Nanobody variants against a phage protein

The site on this phage protein posed a problem of mixed chemistry. Its helices and loops carry aromatic and aliphatic side chains close to charged and polar ones, so a binder must cover greasy surface without stranding polar groups away from water.

Target sequence: MNIMQFKSLLKSMYEETKQNDPIVANVYIEIGWAVNRLLDNNELSPFDDYDRVEEKIMNEINWKKTHIKEC

Starting nanobody (VHH) sequence: EVQLVESGGGVVQPGGSLRLSCAASGFAVSDVNLYWYRQAAGIERELIASILKNGRIDYVDSVKGRFTISRDNSENTMYLQMNSLRAEDTGLYYCAAMDTSYPRSQYAKDIYWGQGTLVTVSS

Structure prediction before any mutation:
């Protein structure tokens, strides 16, 4: 699954969960935001295989959460 | 009223060339990420080329060196130059647009599609 297919999946998961499970829906927003930042910074390609770049996406999410505490 | 209109498809012999156009209205092509997809019979649409708002260009391996994506901001049009065409390039070619710069509603953004232009490489 390339990055564009993954973004489509995130949108679908957000739409399915936004009314009944807003905490989970927000997780999909956060993941999508990390993907968009990496695309904007040239750290992802639309053609990248999600399975090969999953760790990069998770690190982008986790960097924000842990960066303040390490400083 | 976002609209994308593809043109330039046709029938060509193997080894031939075609240039596809994607005329945009309702937005500036310089403000969005732009994509070419193709769809062969019985297969899901395949992303084949991208030109991002920041100027980054990428291709699927099967078209590298043969296809060139570009955009002309003054004509508000994206192009796909297709050279050395093969029978496997036969399909319906779509342009698509997506703006990724809006963080609050980025998951609610739609990909905007053209209606497609048919490319047939005679075999």
């Amino acid at each position: 699954m390339n990055i564009m297919q993954f973004k489509s999946l995130l949108k679908s998961m957000y739409e399915e969960t936004k009314q009944n499970d807003p905490i989970v829906a927000n997780v999909y927003i956060e993941i999508g935001w990390a993907v968009n930042r990496l695309l904007d910074n040239n750290e992802l390609s639309p053609f990248d295989d999600y399975d090969r770049v999953e760790e990069k996406i998770m690190n982008e999410i986790n960097w924000k959460k842990t960066h303040i505490k390490e400083c | 009223e976002v609209q994308l209109v593809e043109s330039g498809g046709g029938v060509v012999q193997p080894g031939g060339s075609l240039r596809l156009s994607c005329a945009a209205s309702g937005f500036a092509v310089s403000d969005v990420n732009l994509y070419w997809y193709r769809q062969a019979a019985g297969i899901e649409r395949e992303l084949i080329a991208s030109i991002l708002k920041n100027g980054r260009i990428d291709y699927v391996d099967s078209v590298k060196g043969r296809f060139t994506i570009s955009r002309d901001n003054s004509e508000n049009t994206m192009y796909l130059q297709m050279n050395s065409l093969r029978a496997e390039d036969t399909g319906l070619y779509y342009c698509a647009a997506m703006d990724t710069s809006y963080p609050r509603s980025q998951y609610a953004k739609d990909i905007y599609w053209g209606q497609g232009t048919l490319v047939t490489v005679s075999s």

All structures were computed, and whether a mutation raised or lowered binding was a prediction that no experiment checked. Each variant was ranked against the parent, meaning the best design up to that point. Numbering runs sequentially along each chain and follows no antibody scheme.

1. Aspartate 110 in CDR3 was mutated to methionine, replacing a charge with a flexible hydrophobic chain. The starting design had no reliable placement on the target, so no partners could be assigned to the aspartate. The predicted effect was negative. The variant could not be placed either, which left no contacts to explain the loss.

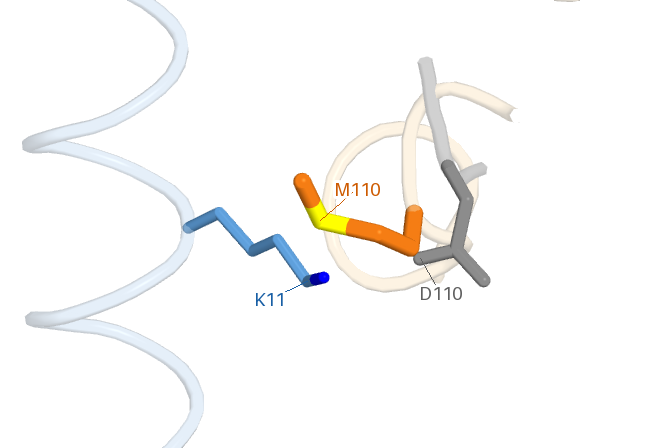
Aspartate 110 to methionine near target Lys11, with the old side chain in gray, the new one in orange and the target in blue. Throughout, dashed lines are the polar contacts of just the one model drawn; only those that persist from model to model count as bonds in the text.

2. Aspartate 110, still without a defined partner, was mutated to glutamate. Predicted binding was reduced, and the binding geometry stayed uncertain. Glutamate keeps the charge and adds a methylene, which suggested that a negative charge alone was not enough at this position.

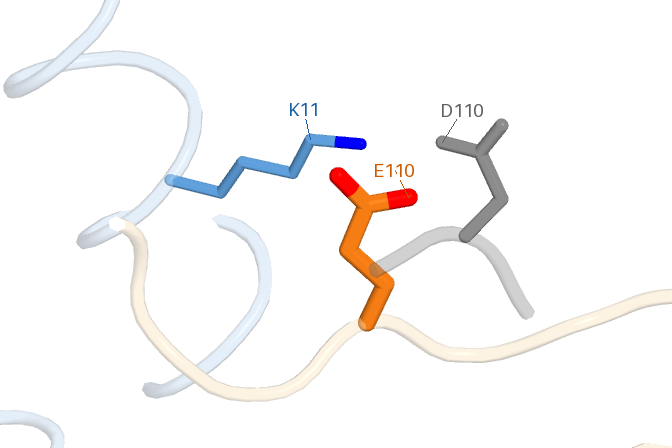
Aspartate 110 to glutamate, shown with target Lys11.

3. Serine 50 in CDR2, whose contacts were likewise unknown, was mutated to glycine. This variant was predicted to bind worse. No dependable complex emerged. Glycine removes the side chain and loosens the backbone, and either change could have been responsible.

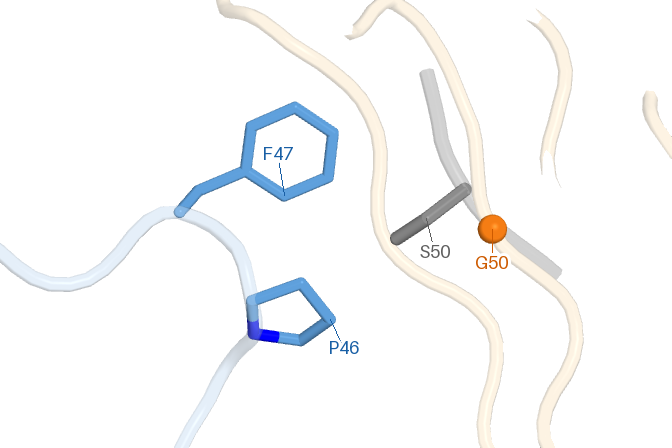
Serine 50 to glycine, shown with target Pro46 and Phe47.

4. Mutating aspartate 58 to tryptophan put a large aromatic ring at a CDR2 position with no established contacts. The mutation was predicted to destabilize the complex. The nanobody's placement remained doubtful, so the cause was unclear, and the starting design stayed the parent.

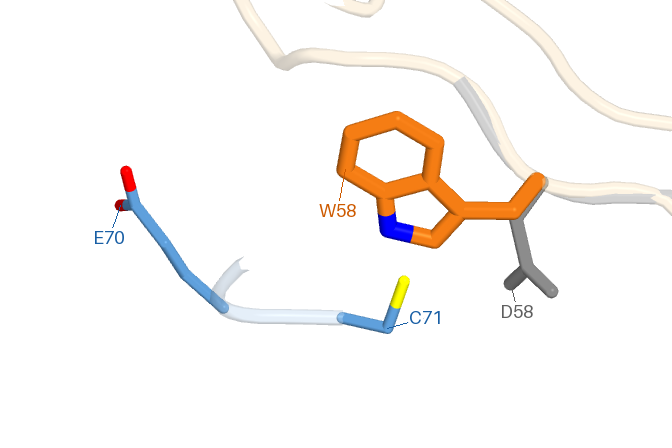
Aspartate 58 to tryptophan with target Glu70 and Cys71, the parent overlaid on the variant's placement.

5. Alanine 108 in CDR3, also without assignable contacts, was mutated to proline. Predicted binding was improved, and the variant became the parent. The nanobody now took up a well-defined position, with Pro108 against target Gly32 and Trp33. A glycine leaves room on a helix surface, and a proline ring can fill that room while resting against a neighboring indole. Proline also restricts the backbone, so it may have held CDR3 in a suitable shape.

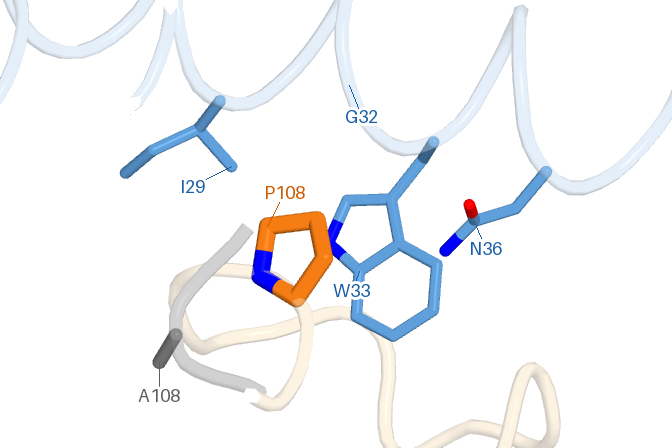
Alanine 108 to proline with target Ile29, Gly32, Trp33 and Asn36, the parent overlaid on the variant's placement.

6. Serine 50, which in the new parent lay against target Pro46, was mutated to isoleucine. The predicted effect was strongly negative. The complex lost its defined arrangement, possibly because a branched side chain did not fit so close to the target loop. Together with the glycine result, this suggested a need for a side chain that is present but small.

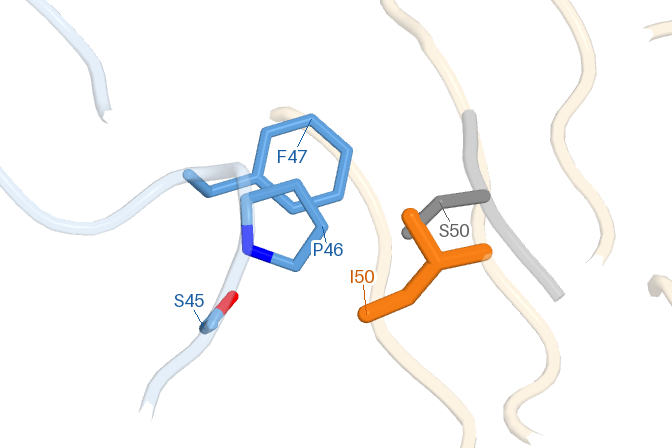
Serine 50 to isoleucine, shown with target Ser45, Pro46 and Phe47.

7. Aspartate 110, now in a salt bridge with target Lys11, was mutated to histidine. Predicted binding was greatly reduced. The variant had no reliable placement. A mostly neutral imidazole is a poor substitute for a carboxylate next to lysine, and the earlier losses with methionine and glutamate were consistent with both charge and length mattering here.

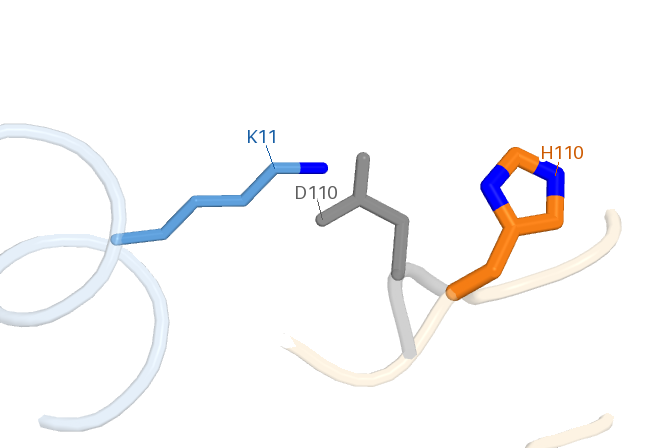
Aspartate 110 to histidine, shown with target Lys11.

8. Serine 101 in CDR3, which only grazed target Trp33, was mutated to arginine. The variant was predicted to bind worse. Arg101 made the same marginal contact, while binder Arg56 gained packing against target Asn42 and a hydrogen bond to its backbone. These contacts did not explain the loss, though extra positive charge may have been unwelcome on a target face bearing several basic residues.

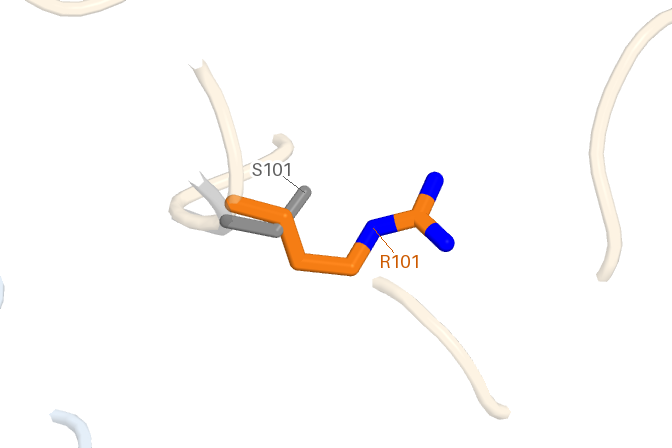
Serine 101 to arginine, with no target residue near enough to be drawn.

9. Threonine 100 in CDR3 was mutated to leucine. The threonine had rested on target Asn36 and hydrogen-bonded to target Asp40. Predicted binding was reduced. No trustworthy geometry was obtained, but leucine has no hydroxyl to offer the carboxylate, and a larger greasy group probably suited this polar patch poorly.

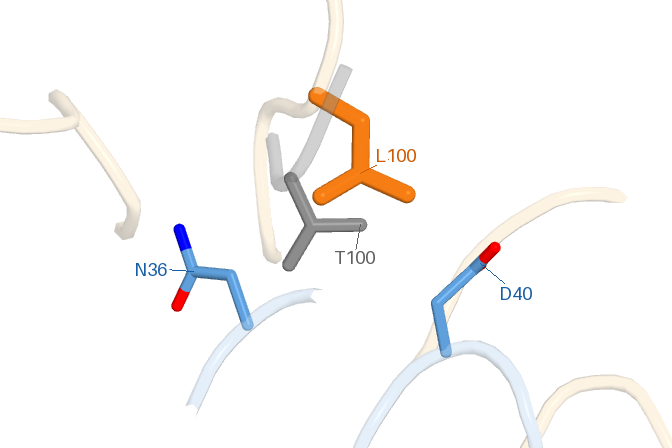
Threonine 100 to leucine, shown with target Asn36 and Asp40.

10. Serine 50, the neighbor of target Pro46, was mutated to leucine. This was predicted to destabilize the complex severely. As with isoleucine, the nanobody no longer settled in a clear position. Moving the branch farther from the backbone gave no relief, which pointed to bulk, or to the missing hydroxyl, more than to a particular shape.

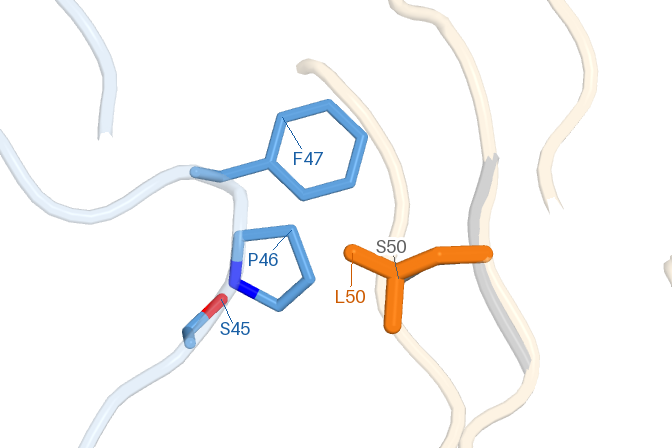
Serine 50 to leucine with target Ser45, Pro46 and Phe47, the variant overlaid on the parent's placement.

11. Tyrosine 102 in CDR3, which leaned on target Trp33, was mutated to glycine. The predicted effect was strongly positive, and the mutation was carried forward with Pro108. Gly102 hardly reached Trp33, but contacts shifted along the loop. Binder Arg104 gained a hydrogen bond to target Asn26 and contact with Glu30, and binder Tyr107 met target Gly32. In exchange, Tyr107 lost its packing and backbone hydrogen bond with target Lys11, and the backbone of binder Gln106 lost its hydrogen bond to target Trp33. Removing the ring, or allowing backbone angles that favor glycine, probably let the loop seat better as a whole.

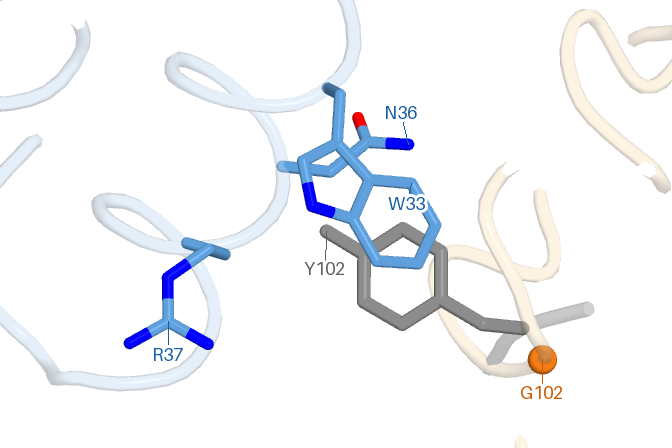
Tyrosine 102 to glycine, shown with target Trp33, Asn36 and Arg37.

12. Tyrosine 107 to aspartate was combined with aspartate 110 to lysine. The tyrosine had covered target Ile29 and Gly32, and Asp110 had paired with target Lys11. The double variant was predicted to bind far worse. Its contacts could not be assigned. A charge on nonpolar surface and a lysine facing another lysine were both plausible costs, but their shares could not be separated.

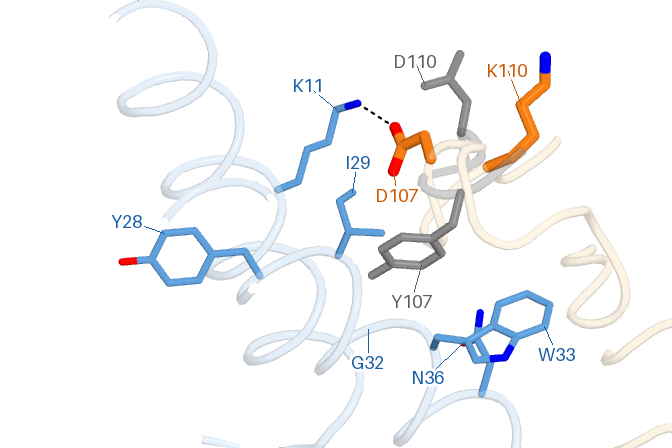
Tyrosine 107 to aspartate and aspartate 110 to lysine, shown with target Lys11, Tyr28, Ile29, Gly32, Trp33 and Asn36.

13. Leucine 52 in CDR2, in contact with target Pro46, was mutated to methionine. Predicted binding was sharply reduced. Met52 kept Pro46 and also reached target Leu39, but binder Ser50 lost its contact with Pro46. Around target Asn42, binder Asn54 gained a hydrogen bond, and binder Arg56 traded its side-chain hydrogen bond for packing and a bond to the backbone. The longer chain may have unsettled CDR2, although the contacts did not account for so large a loss.

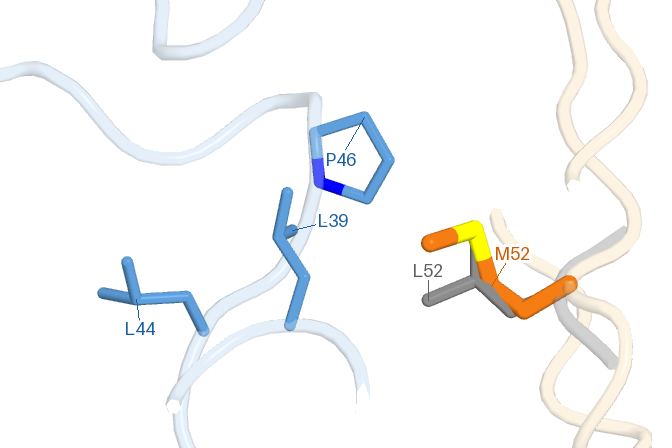
Leucine 52 to methionine, shown with target Leu39, Leu44 and Pro46.

14. Lysine 53 in CDR2, which formed a salt bridge with target Asp40, was mutated to threonine. A large negative effect was predicted. The bound arrangement became uncertain. Threonine has neither the charge nor the reach of lysine, so loss of the ion pair was the likely cause.

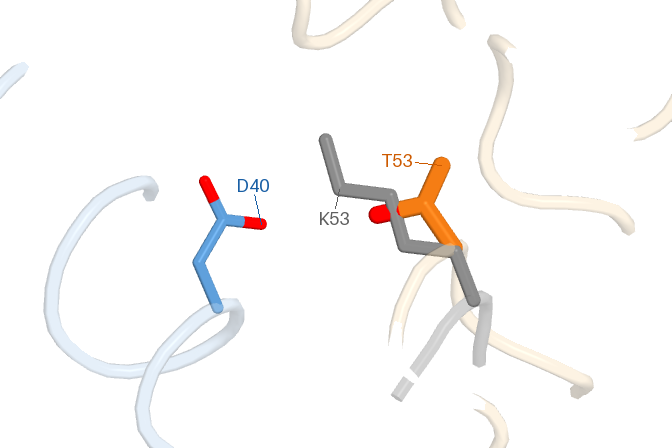
Lysine 53 to threonine, shown with target Asp40.

15. Tyrosine 35 to methionine in CDR1 was combined with arginine 56 to histidine in CDR2. The tyrosine had touched target Met4 and Pro46. The arginine had lain along target Ser45 and hydrogen-bonded to Asn42 and the backbone of Leu44. The pair was predicted to stabilize the complex, and both mutations entered the parent. Met35 kept only the Met4 contact, and His56 rested against Asn42. Binder Met98 gained target Met4 and Leu39, and binder Thr100 gained packing with Asp40, while binder Leu47 lost Met4 and binder Arg104 lost Asn26 and Glu30. Smaller side chains may have let the base of CDR3 approach more closely, but neither mutation could be credited alone.

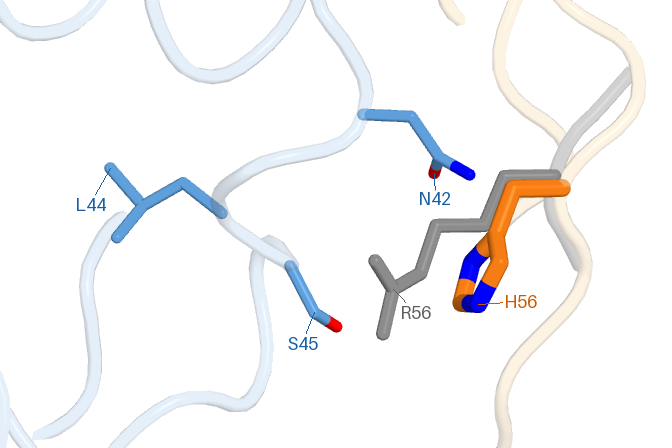
Arginine 56 to histidine, shown with target Asn42, Leu44 and Ser45.

16. Leucine 52 to proline was paired with serine 105 to arginine in CDR3. The leucine had sat against target Pro46, whereas the serine only brushed target Ile29. Predicted binding was essentially unchanged, and the parent was kept. Pro52 had no consistent partner, and Arg105 stayed at the fringe of Ile29. Binder Asn54 lost its hydrogen bond to the target Leu39 backbone, and binder His56 left target Asn42. A new hydrogen bond from the backbone of binder Arg104 to target Trp33 may have offset these losses, but the separate effects of the mutations were unknown.

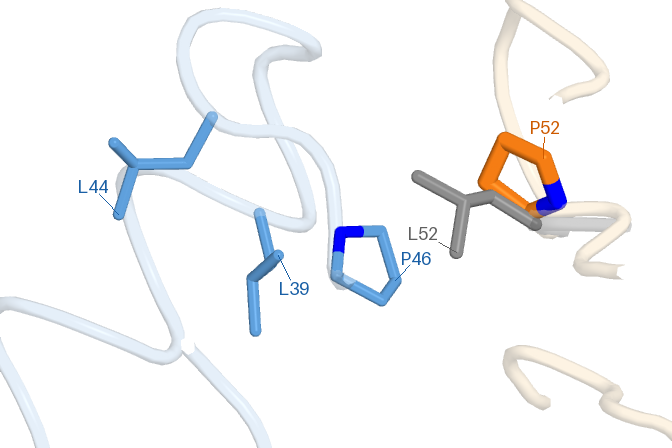
Leucine 52 to proline, shown with target Leu39, Leu44 and Pro46.

17. Proline 108, seated on target Gly32 and Trp33, was mutated back to alanine. The predicted effect was negative. Ala108 touched target Tyr14 instead. Binder Arg104 moved away from target Trp33 and Arg37 toward Asn26 and Ile29, binder Thr100 lost its packing with target Asp40, and binder Leu47 regained target Met4. Proline thus outranked alanine in two backgrounds, supporting the idea that it positioned CDR3 on the helix.

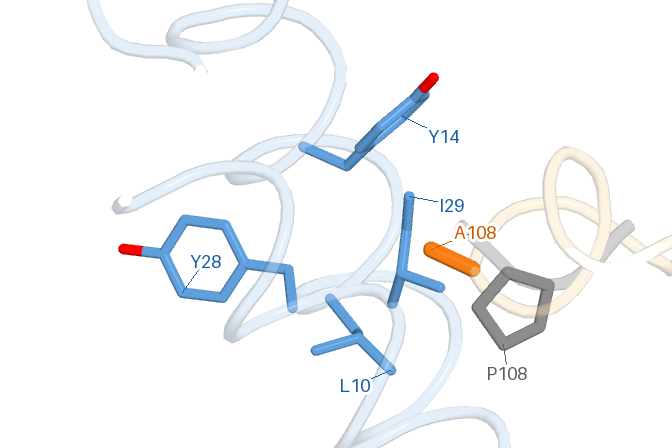
Proline 108 to alanine with target Leu10, Tyr14, Tyr28 and Ile29, the parent overlaid on the variant's placement.

18. Serine 101 to tryptophan was combined with aspartate 110 to glutamine. The serine had made only glancing contact with target Trp33, and the aspartate had held the salt bridge to target Lys11. Predicted binding was much reduced. The variant could not be placed with any certainty. Losing the carboxylate fitted the other results at position 110, but the bulky tryptophan could also have contributed.

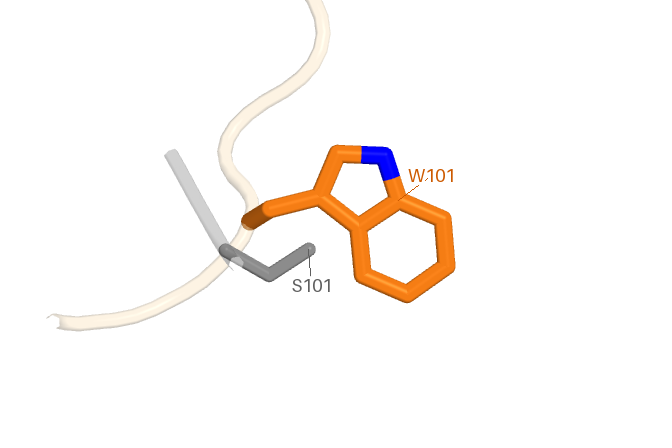
Serine 101 to tryptophan, with no target residue near enough to be drawn.

The best design overall was variant 15, carrying tyrosine 35 to methionine, arginine 56 to histidine, tyrosine 102 to glycine and alanine 108 to proline. It was predicted to bind far better than the starting design and had a well-defined modelled interface.

Final sequence: EVQLVESGGGVVQPGGSLRLSCAASGFAVSDVNLMWYRQAAGIERELIASILKNGHIDYVDSVKGRFTISRDNSENTMYLQMNSLRAEDTGLYYCAAMDTSGPRSQYPKDIYWGQGTLVTVSS

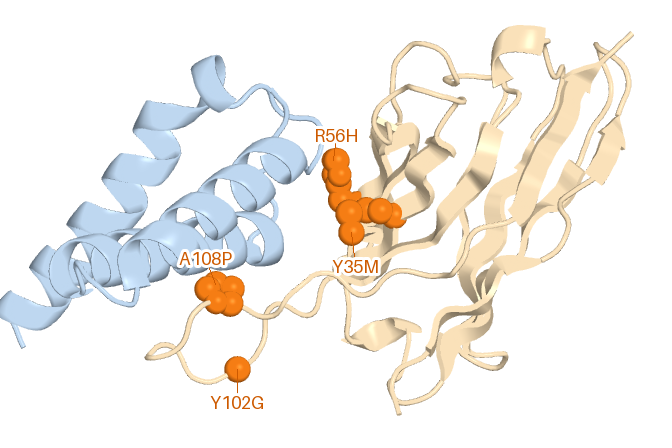
The whole final complex, with the target in pale blue, the binder in pale orange and the side chains that differ from the start as orange spheres.

Against this target, the predictions favored a CDR3 shaped to lie on the helices, with proline at binder position 108 over target Gly32 and Trp33, and glycine in place of tyrosine at 102. In the final model, binder Tyr107 lay among target Leu10, Lys11, Tyr14, Tyr28 and Ile29 and again hydrogen-bonded to the Lys11 backbone. That setting suggested keeping an aromatic ring, although position 107 was never changed alone. Binder Met35, Met98 and Ile111 supplied hydrophobic cover for target Met4.

The predictions also favored matched polar partners: aspartate at 110 for target Lys11, and lysine at 53 and threonine at 100 for target Asp40. Near target Pro46 they favored a small serine at 50, and leucine over methionine at 52. The final model enclosed the rest of that target loop with binder His56 on Asn42, binder Asp58 on Ser45 and Phe47, and framework Leu47 on Pro46 and Phe47.

The changes to avoid, by these predictions, were removing either salt bridge, lengthening the acid at 110, placing glycine or a bulky aliphatic residue at 50, replacing the polar side chains at 58 or 100 with large hydrophobic ones, and adding arginine at 101.